The starting design was an antibody Fv that sat against its target, a plasmid stabilization protein from Micrococcales, mainly through the heavy-chain loops.

Target sequence: MPRPLRTTEYTILLANRAAEQGWRDVVATQRNAVAAAWDRLTTDPLTEDLACHALRGELGVVTHSGRQWVRRQFELKRGARIWSTVDEETRTVHVLAVHTHHLNATK

Starting design: VH: EVQLVQSGAEVKKPGESLKISCKGSGYDIDNDEIGWVRQMPGKGLEWMGIIDELFEIIRYSPSFQGQVTISADKSITTAYLQWSSLKASDTAMYYCARTDRSRRRFVMGLWGQGTLVTVSS VL: DIVMTQTPLSSPVTLGQPASISCRSSQSLKNDNGVDKLSWLQQRPGQPPRLLIYEASIRFSGVPDRFSGSGAGTDFTLKISRVEAEDVGVYYCMQGLIDTRTFGGGTKVEIK

In silico complex, binder last:
Amino acid sequence: MPRPLRTTEYTILLANRAAEQGWRDVVATQRNAVAAAWDRLTTDPLTEDLACHALRGELGVVTHSGRQWVRRQFELKRGARIWSTVDEETRTVHVLAVHTHHLNATK
Amino acid sequence: EVQLVQSGAEVKKPGESLKISCKGSGYDIDNDEIGWVRQMPGKGLEWMGIIDELFEIIRYSPSFQGQVTISADKSITTAYLQWSSLKASDTAMYYCARTDRSRRRFVMGLWGQGTLVTVSS
Amino acid sequence: DIVMTQTPLSSPVTLGQPASISCRSSQSLKNDNGVDKLSWLQQRPGQPPRLLIYEASIRFSGVPDRFSGSGAGTDFTLKISRVEAEDVGVYYCMQGLIDTRTFGGGTKVEIK
């Protein structure tokens, strides 16, 4: 059973079926790293550090729910990545994609 | 008291290997981002690279990619900077610095005391 | 890479008088939240660097209020309102916008 969220923590929502599958895949292959990412996303999703930051350029903006959002990336081990947007008003992290460790994002 | 403590000064000859360390002490919160900075004698600061041990992410300055190896052992809160074959031009002071993680901030607020590396024939 | 240019290279100052150091970046240092990712460091003779200012204008803990930072985008200034003997050293700006951090070339503050 996952730990209960504190009242100050963000809710994580997997926004689509592909994100749900990608999330399950990274949990299966790097559970401890995903747990650490969960803890950071729920407590401080707007952190700017090496693993977790806004994407730049054309990838840095995404439209969903009728509005533009900053797309953020959380890098996991072996090149896996979580792409998300943060809704500070509803305190929700919307996980839009989870790219697994075999994904090679070439030019 | 929170500190970064670096290994002691080194005197080496060209061609020798070297691994210097940066150990966190007095603080056990999970702040895993350690950067390395070179200062050649009489010169300014040069950022070399950074490591996040938890996610195994390492980034090098283009000038230092392939010239040094950055690594860490998080079980003892220690980061390393390593040369396989030293050159006289590696003579410098080397600092480590820890990035304080916070919302919308990415700062180097904690610095080690420096490790002087002298490479001479 | 983001190039950081500091001026002047040397700033001899009379004790008690102000000092002003300029830093210019090759591109805007604002992140997607409008925050300028510019820091100022001080290095006293024989000592490691020490953080003074982050996010262009916020003093780090323990830094005297005679130090202030200003500017935005590509142009930034560090001011010391009244230089004291302990302020002698080299001052660096540093960008923290992208993973490959870069420093300015440094400005030496000395008492004349």

All structures were modeled, so every effect on binding should be read as a prediction, not a measurement. Binder residues carry H: or L: for the heavy or light chain, numbered sequentially along each, and target residues have no prefix.

Target L50 was surrounded by H:E33, H:I50, H:D52, H:I57, H:R59 and L:D99. Nearby, H:F55 lay on a nonpolar patch formed by A33, A36, A37, A51, F74 and L76. Salt bridges joined H:E56 to K77, H:R59 to E75 and H:R101 to D49. Each variant was made from, and compared with, the baseline, meaning the best design so far.

The first variant combined H:I51F and H:I57M in CDR-H2 with L:D32E in CDR-L1, and predicted binding was greatly reduced. H:I57 had rested against L50, A51 and E75, H:I51 had grazed L50, and L:D32 had touched V70. No reliable pose emerged to show which change was responsible.

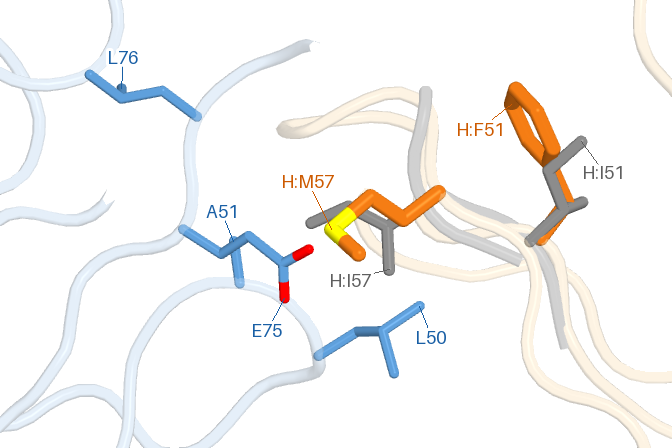
H:I57M and H:I51F are overlaid on the baseline pose near L50, A51 and E75, with old side chains gray, new ones orange and target residues blue. These views use one predicted model apiece and draw its polar contacts as dashes; a bond that most other predictions lack is treated as absent in the text.

With L:D32S and the CDR-L3 mutation L:I98E, predicted affinity rose. The serine only brushed V70 and its neighbors, while the glutamate gave up the isoleucine's packing against R56. These lighter contacts did not explain the gain. Both mutations entered the baseline.

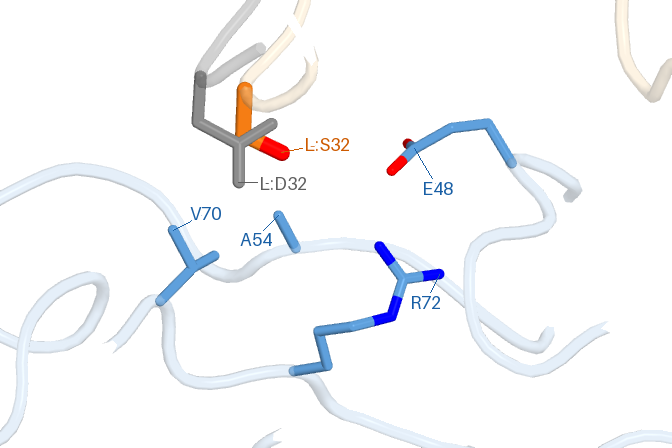
L:D32S is shown beside E48, A54, V70 and R72.

Next, H:R101K and H:R105S in CDR-H3, together with L:L97Y in CDR-L3, were predicted to strengthen binding. H:K101 lost the salt bridge to D49, but two previously idle positions engaged: H:S105 made a backbone hydrogen bond with E48, and L:Y97 lay against R56 and formed a backbone hydrogen bond to it. L:D99 also paired with R56, while L:S32 bonded to the L55 backbone and met G60. This network probably outweighed the lost bridge, and all three mutations were kept.

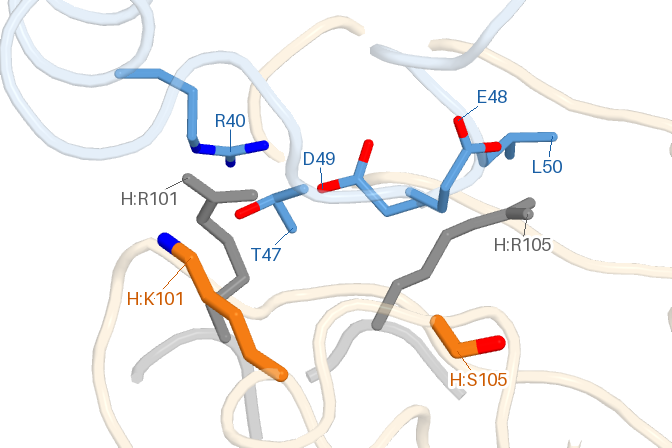
H:R101K and H:R105S are shown with R40, E48 and D49.

The variant carrying H:L54A, H:R59Y and L:E98D was far inferior by the score. H:L54 and L:E98 had made only glancing contacts, whereas H:R59 had paired with E75. Removing that positive charge was a plausible cause, although the complex could not be modeled with confidence.

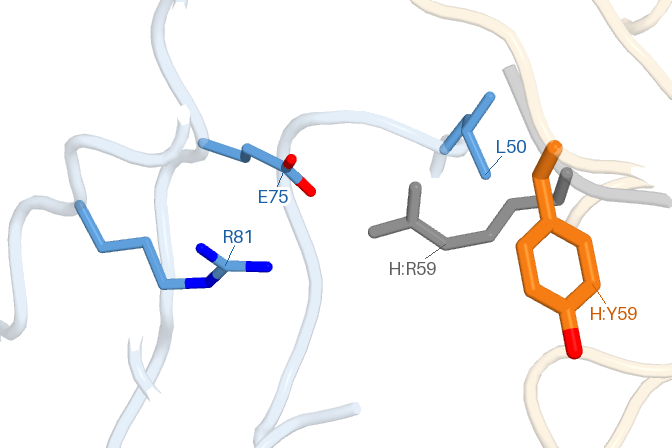
H:R59Y is overlaid on the baseline pose near L50, E75 and R81.

When H:F106L in CDR-H3 was paired with L:D99E, predicted affinity fell sharply. The leucine still touched E48 and D49 but lost L50 and the backbone hydrogen bond with E48. The longer glutamate kept its charge yet no longer paired with R56, a reminder that salt bridges depend on geometry too.

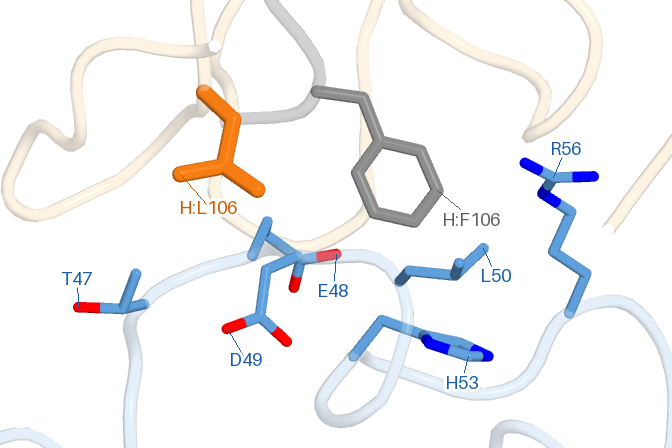
H:F106L is shown against E48, D49 and L50.

H:K101G with the reversion L:Y97L was predicted to weaken binding greatly. The lysine had merely sat near the like-charged R40, while the tyrosine had held R56. Losing the ring, or loosening CDR-H3 with glycine, may have mattered, but there was no dependable pose to check.

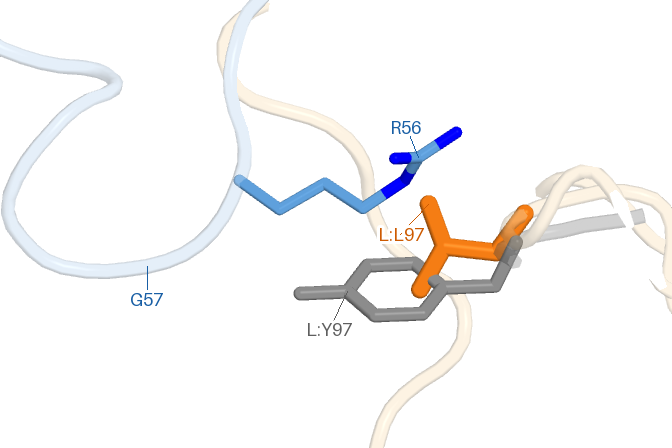
L:Y97L is overlaid on the baseline pose beside R56 and G57.

After H:R104N in CDR-H3 and L:S32M, predicted binding was reduced. The neutral asparagine could not keep the arginine's salt bridge with D44. The methionine, lacking a hydroxyl, exchanged the L55 hydrogen bond and G60 contact for packing against V70. Either lost polar interaction could have contributed.

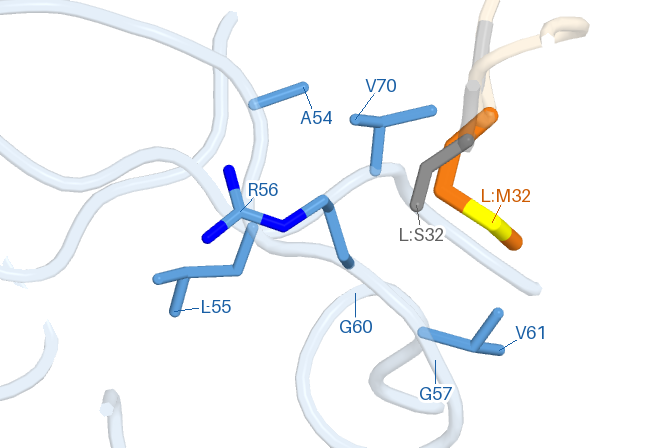
L:S32M is shown among L55, G60 and V70.

Combining H:I57L with L:N33Q in CDR-L1 gave a variant far inferior by the score. Local contacts did not explain this: the leucine retained L50, A51 and E75, and the glutamine kept V70 while adding A54 and a hydrogen bond to R72. Elsewhere, however, R56 lost its hydrogen bond with L:Y97 and its salt bridge with L:D99, which may have cost more.

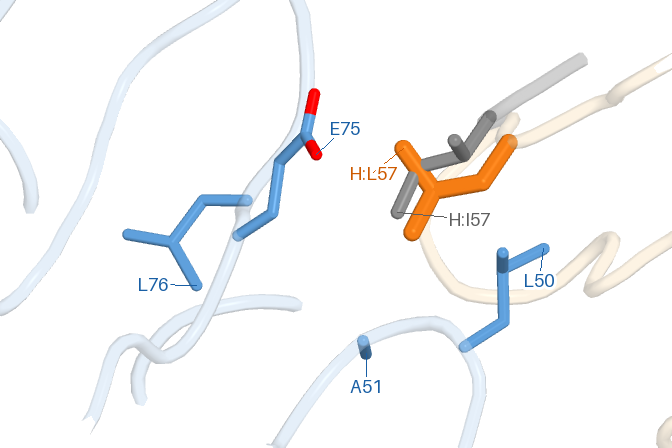
H:I57L is shown with L50, A51, E75 and L76.

H:I57L appeared again, now with L:Y97F, and predicted affinity fell steeply. The leucine again kept its partners, but the phenylalanine scarcely reached R56. The L:D99 salt bridge and the hold of L:S32 on L55 and G60 also disappeared, suggesting that these light-chain contacts depended on one another.

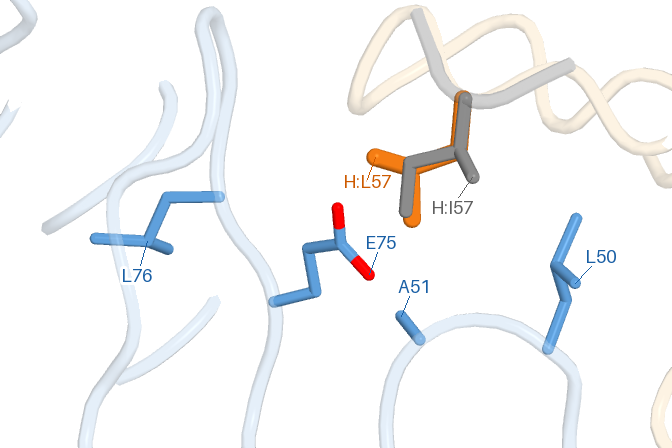
H:I57L is shown beside L50, A51 and E75.

Pairing L:Y97F with H:R104K was predicted to weaken binding. This time the phenylalanine kept the backbone hydrogen bond to R56, though not the packing, and L:S32 again let go of L55 and G60. The lysine only grazed D44, where arginine had formed a salt bridge. Both conservative mutations had thus shed a contact.

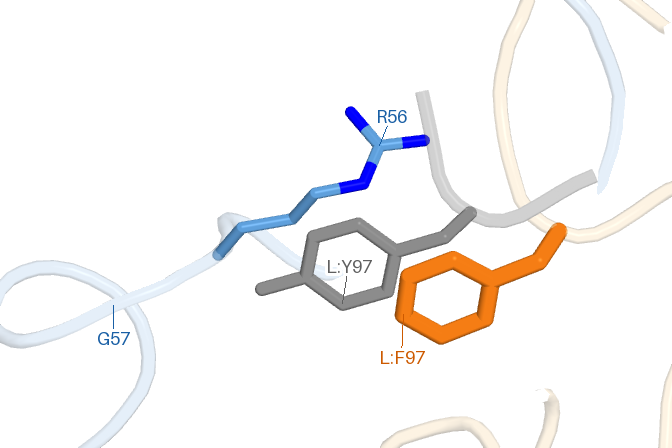
L:Y97F is shown next to R56 and G57.

With H:D100M and H:F106S, both in CDR-H3, predicted binding was improved. The serine gave up the ring's packing against E48 and L50 but preserved the D49 contact and the backbone hydrogen bond with E48. Since leucine had lost that bond, the backbone seemed to matter more here than bulk. H:R104 also gained a salt bridge with E88, and H:F55 regained A37. Neither residue at H:100 made lasting target contact, so any contribution there was probably indirect. Both mutations joined the baseline.

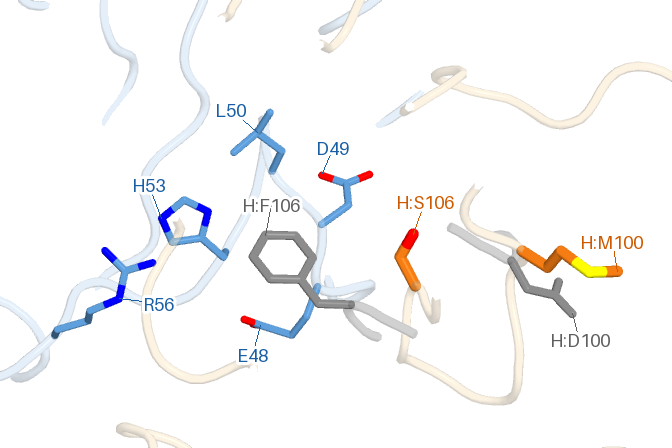
H:F106S and H:D100M are shown with E48, D49 and L50.

Predicted affinity for the variant with H:D52Y in CDR-H2 and H:S106D fell a long way. The tyrosine turned a marginal contact into hydrogen bonds with R40 and D49 and packing along D49, L50 and A51. Yet both H:D106 and H:R104 lost their backbone bonds with E48. A carboxylate placed beside the acidic E48 and D49 may have pushed the loop out of position.

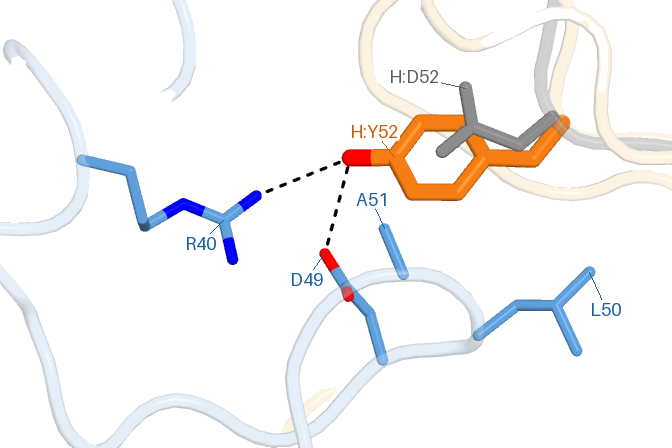
H:D52Y is shown among R40, D49, L50 and A51.

H:I51P, H:I57V and L:S32F together were far inferior by the score. No trustworthy pose was obtained. Proline could have distorted CDR-H2, valine offered less surface to L50 and A51, and phenylalanine could not reproduce the serine's hydrogen bond to L55.

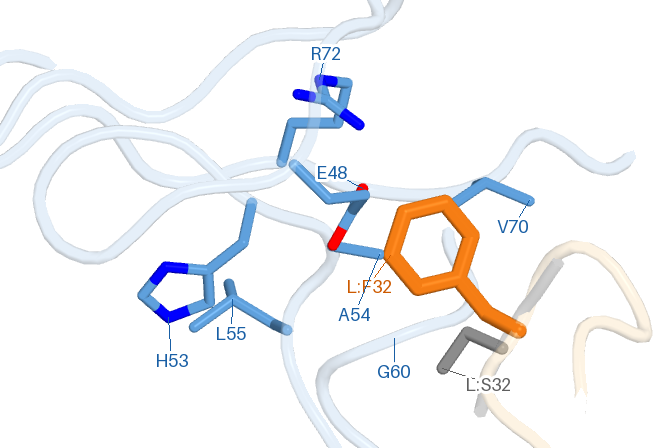
L:S32F is overlaid on the baseline pose near L55, G60 and V70.

The pair H:I51N and H:F55D was predicted to weaken binding severely. H:I51 had hardly met the target, but H:F55 had covered the nonpolar patch around F74 and L76. Burying a charge there would be costly, a likely explanation, though the variant could not be placed reliably.

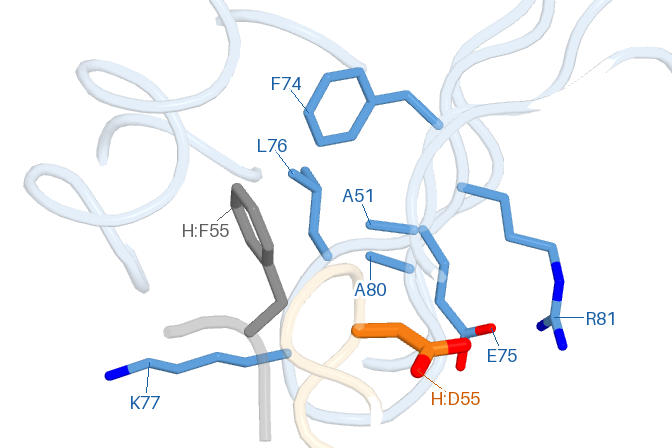
H:F55D is overlaid on the baseline pose beside A51, F74 and L76.

When H:I57L was combined with L:Y97L, predicted binding was reduced. H:L57 held the same partners, while L:L97 only skimmed R56. CDR-L1 made new contacts with E48 and L46, but these apparently did not compensate, as the hydrogen bonds from L:S32 to L55 and from H:R104 to E48 were also lost.

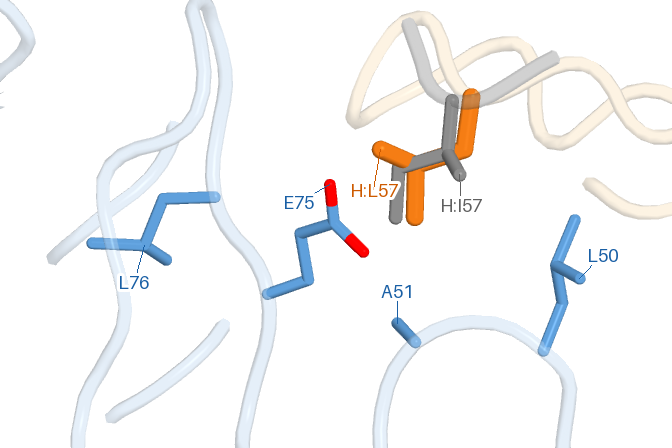
H:I57L is shown against L50, A51, E75 and L76.

With H:R59Q and L:D99E, predicted affinity fell sharply. The original residues had formed salt bridges with E75 and R56, respectively. Glutamine removed one charge, and glutamate had previously failed to pair with R56, so both bridges may have gone, although the pose was too uncertain to tell.

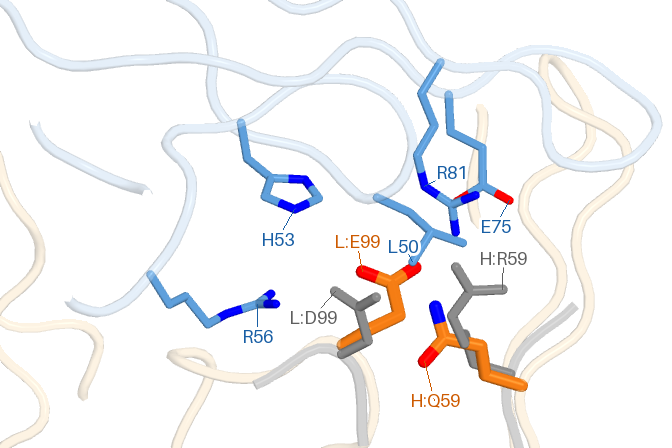
H:R59Q and L:D99E are overlaid on the baseline pose near L50, R56 and E75.

The best design therefore carried H:D100M, H:R101K, H:R105S, H:F106S, L:D32S, L:L97Y and L:I98E. It was far superior to the start by the score, and its interface was modeled with confidence.

Final design: VH: EVQLVQSGAEVKKPGESLKISCKGSGYDIDNDEIGWVRQMPGKGLEWMGIIDELFEIIRYSPSFQGQVTISADKSITTAYLQWSSLKASDTAMYYCARTMKSRRSSVMGLWGQGTLVTVSS VL: DIVMTQTPLSSPVTLGQPASISCRSSQSLKNSNGVDKLSWLQQRPGQPPRLLIYEASIRFSGVPDRFSGSGAGTDFTLKISRVEAEDVGVYYCMQGYEDTRTFGGGTKVEIK

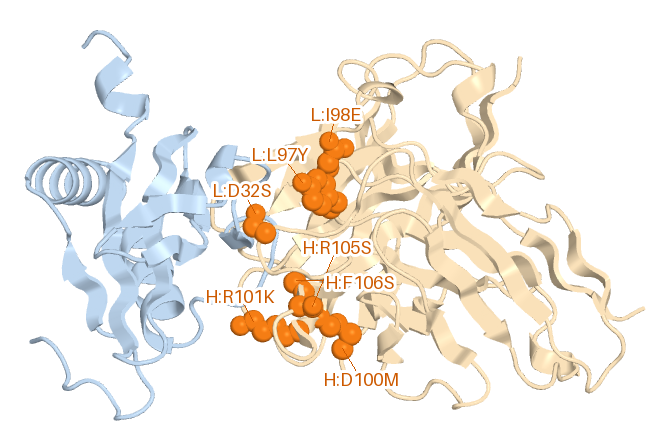
The final complex is shown with the target pale blue, the binder pale orange and side chains that differ from the start as orange spheres.

For this target, the predictions favored a nonpolar center, with an aromatic H:F55 on the patch around F74 and L76, and H:I50 and H:I57 against L50. Complementary charges surrounded it: H:E56 with K77, H:R59 with E75, H:K101 with D44, H:R104 with E88 and the short acid L:D99 with R56. They also favored CDR-H3 backbone bonds to E48, which a small, neutral H:S106 allowed, along with tyrosine at L:97 against R56 and serine at L:32 bonded to the L55 backbone.

The predictions disfavored variants with an acid at H:55 or H:106, a neutral residue at H:59, a bulky one at L:32, or replacements for H:I51, H:I57, H:R104, L:Y97 or L:D99, even conservative ones. Because mutations always came in groups, these single-position preferences remained inferences. New contacts did not improve predicted binding when they came at the expense of the hydrogen bonds to E48, L55 or R56.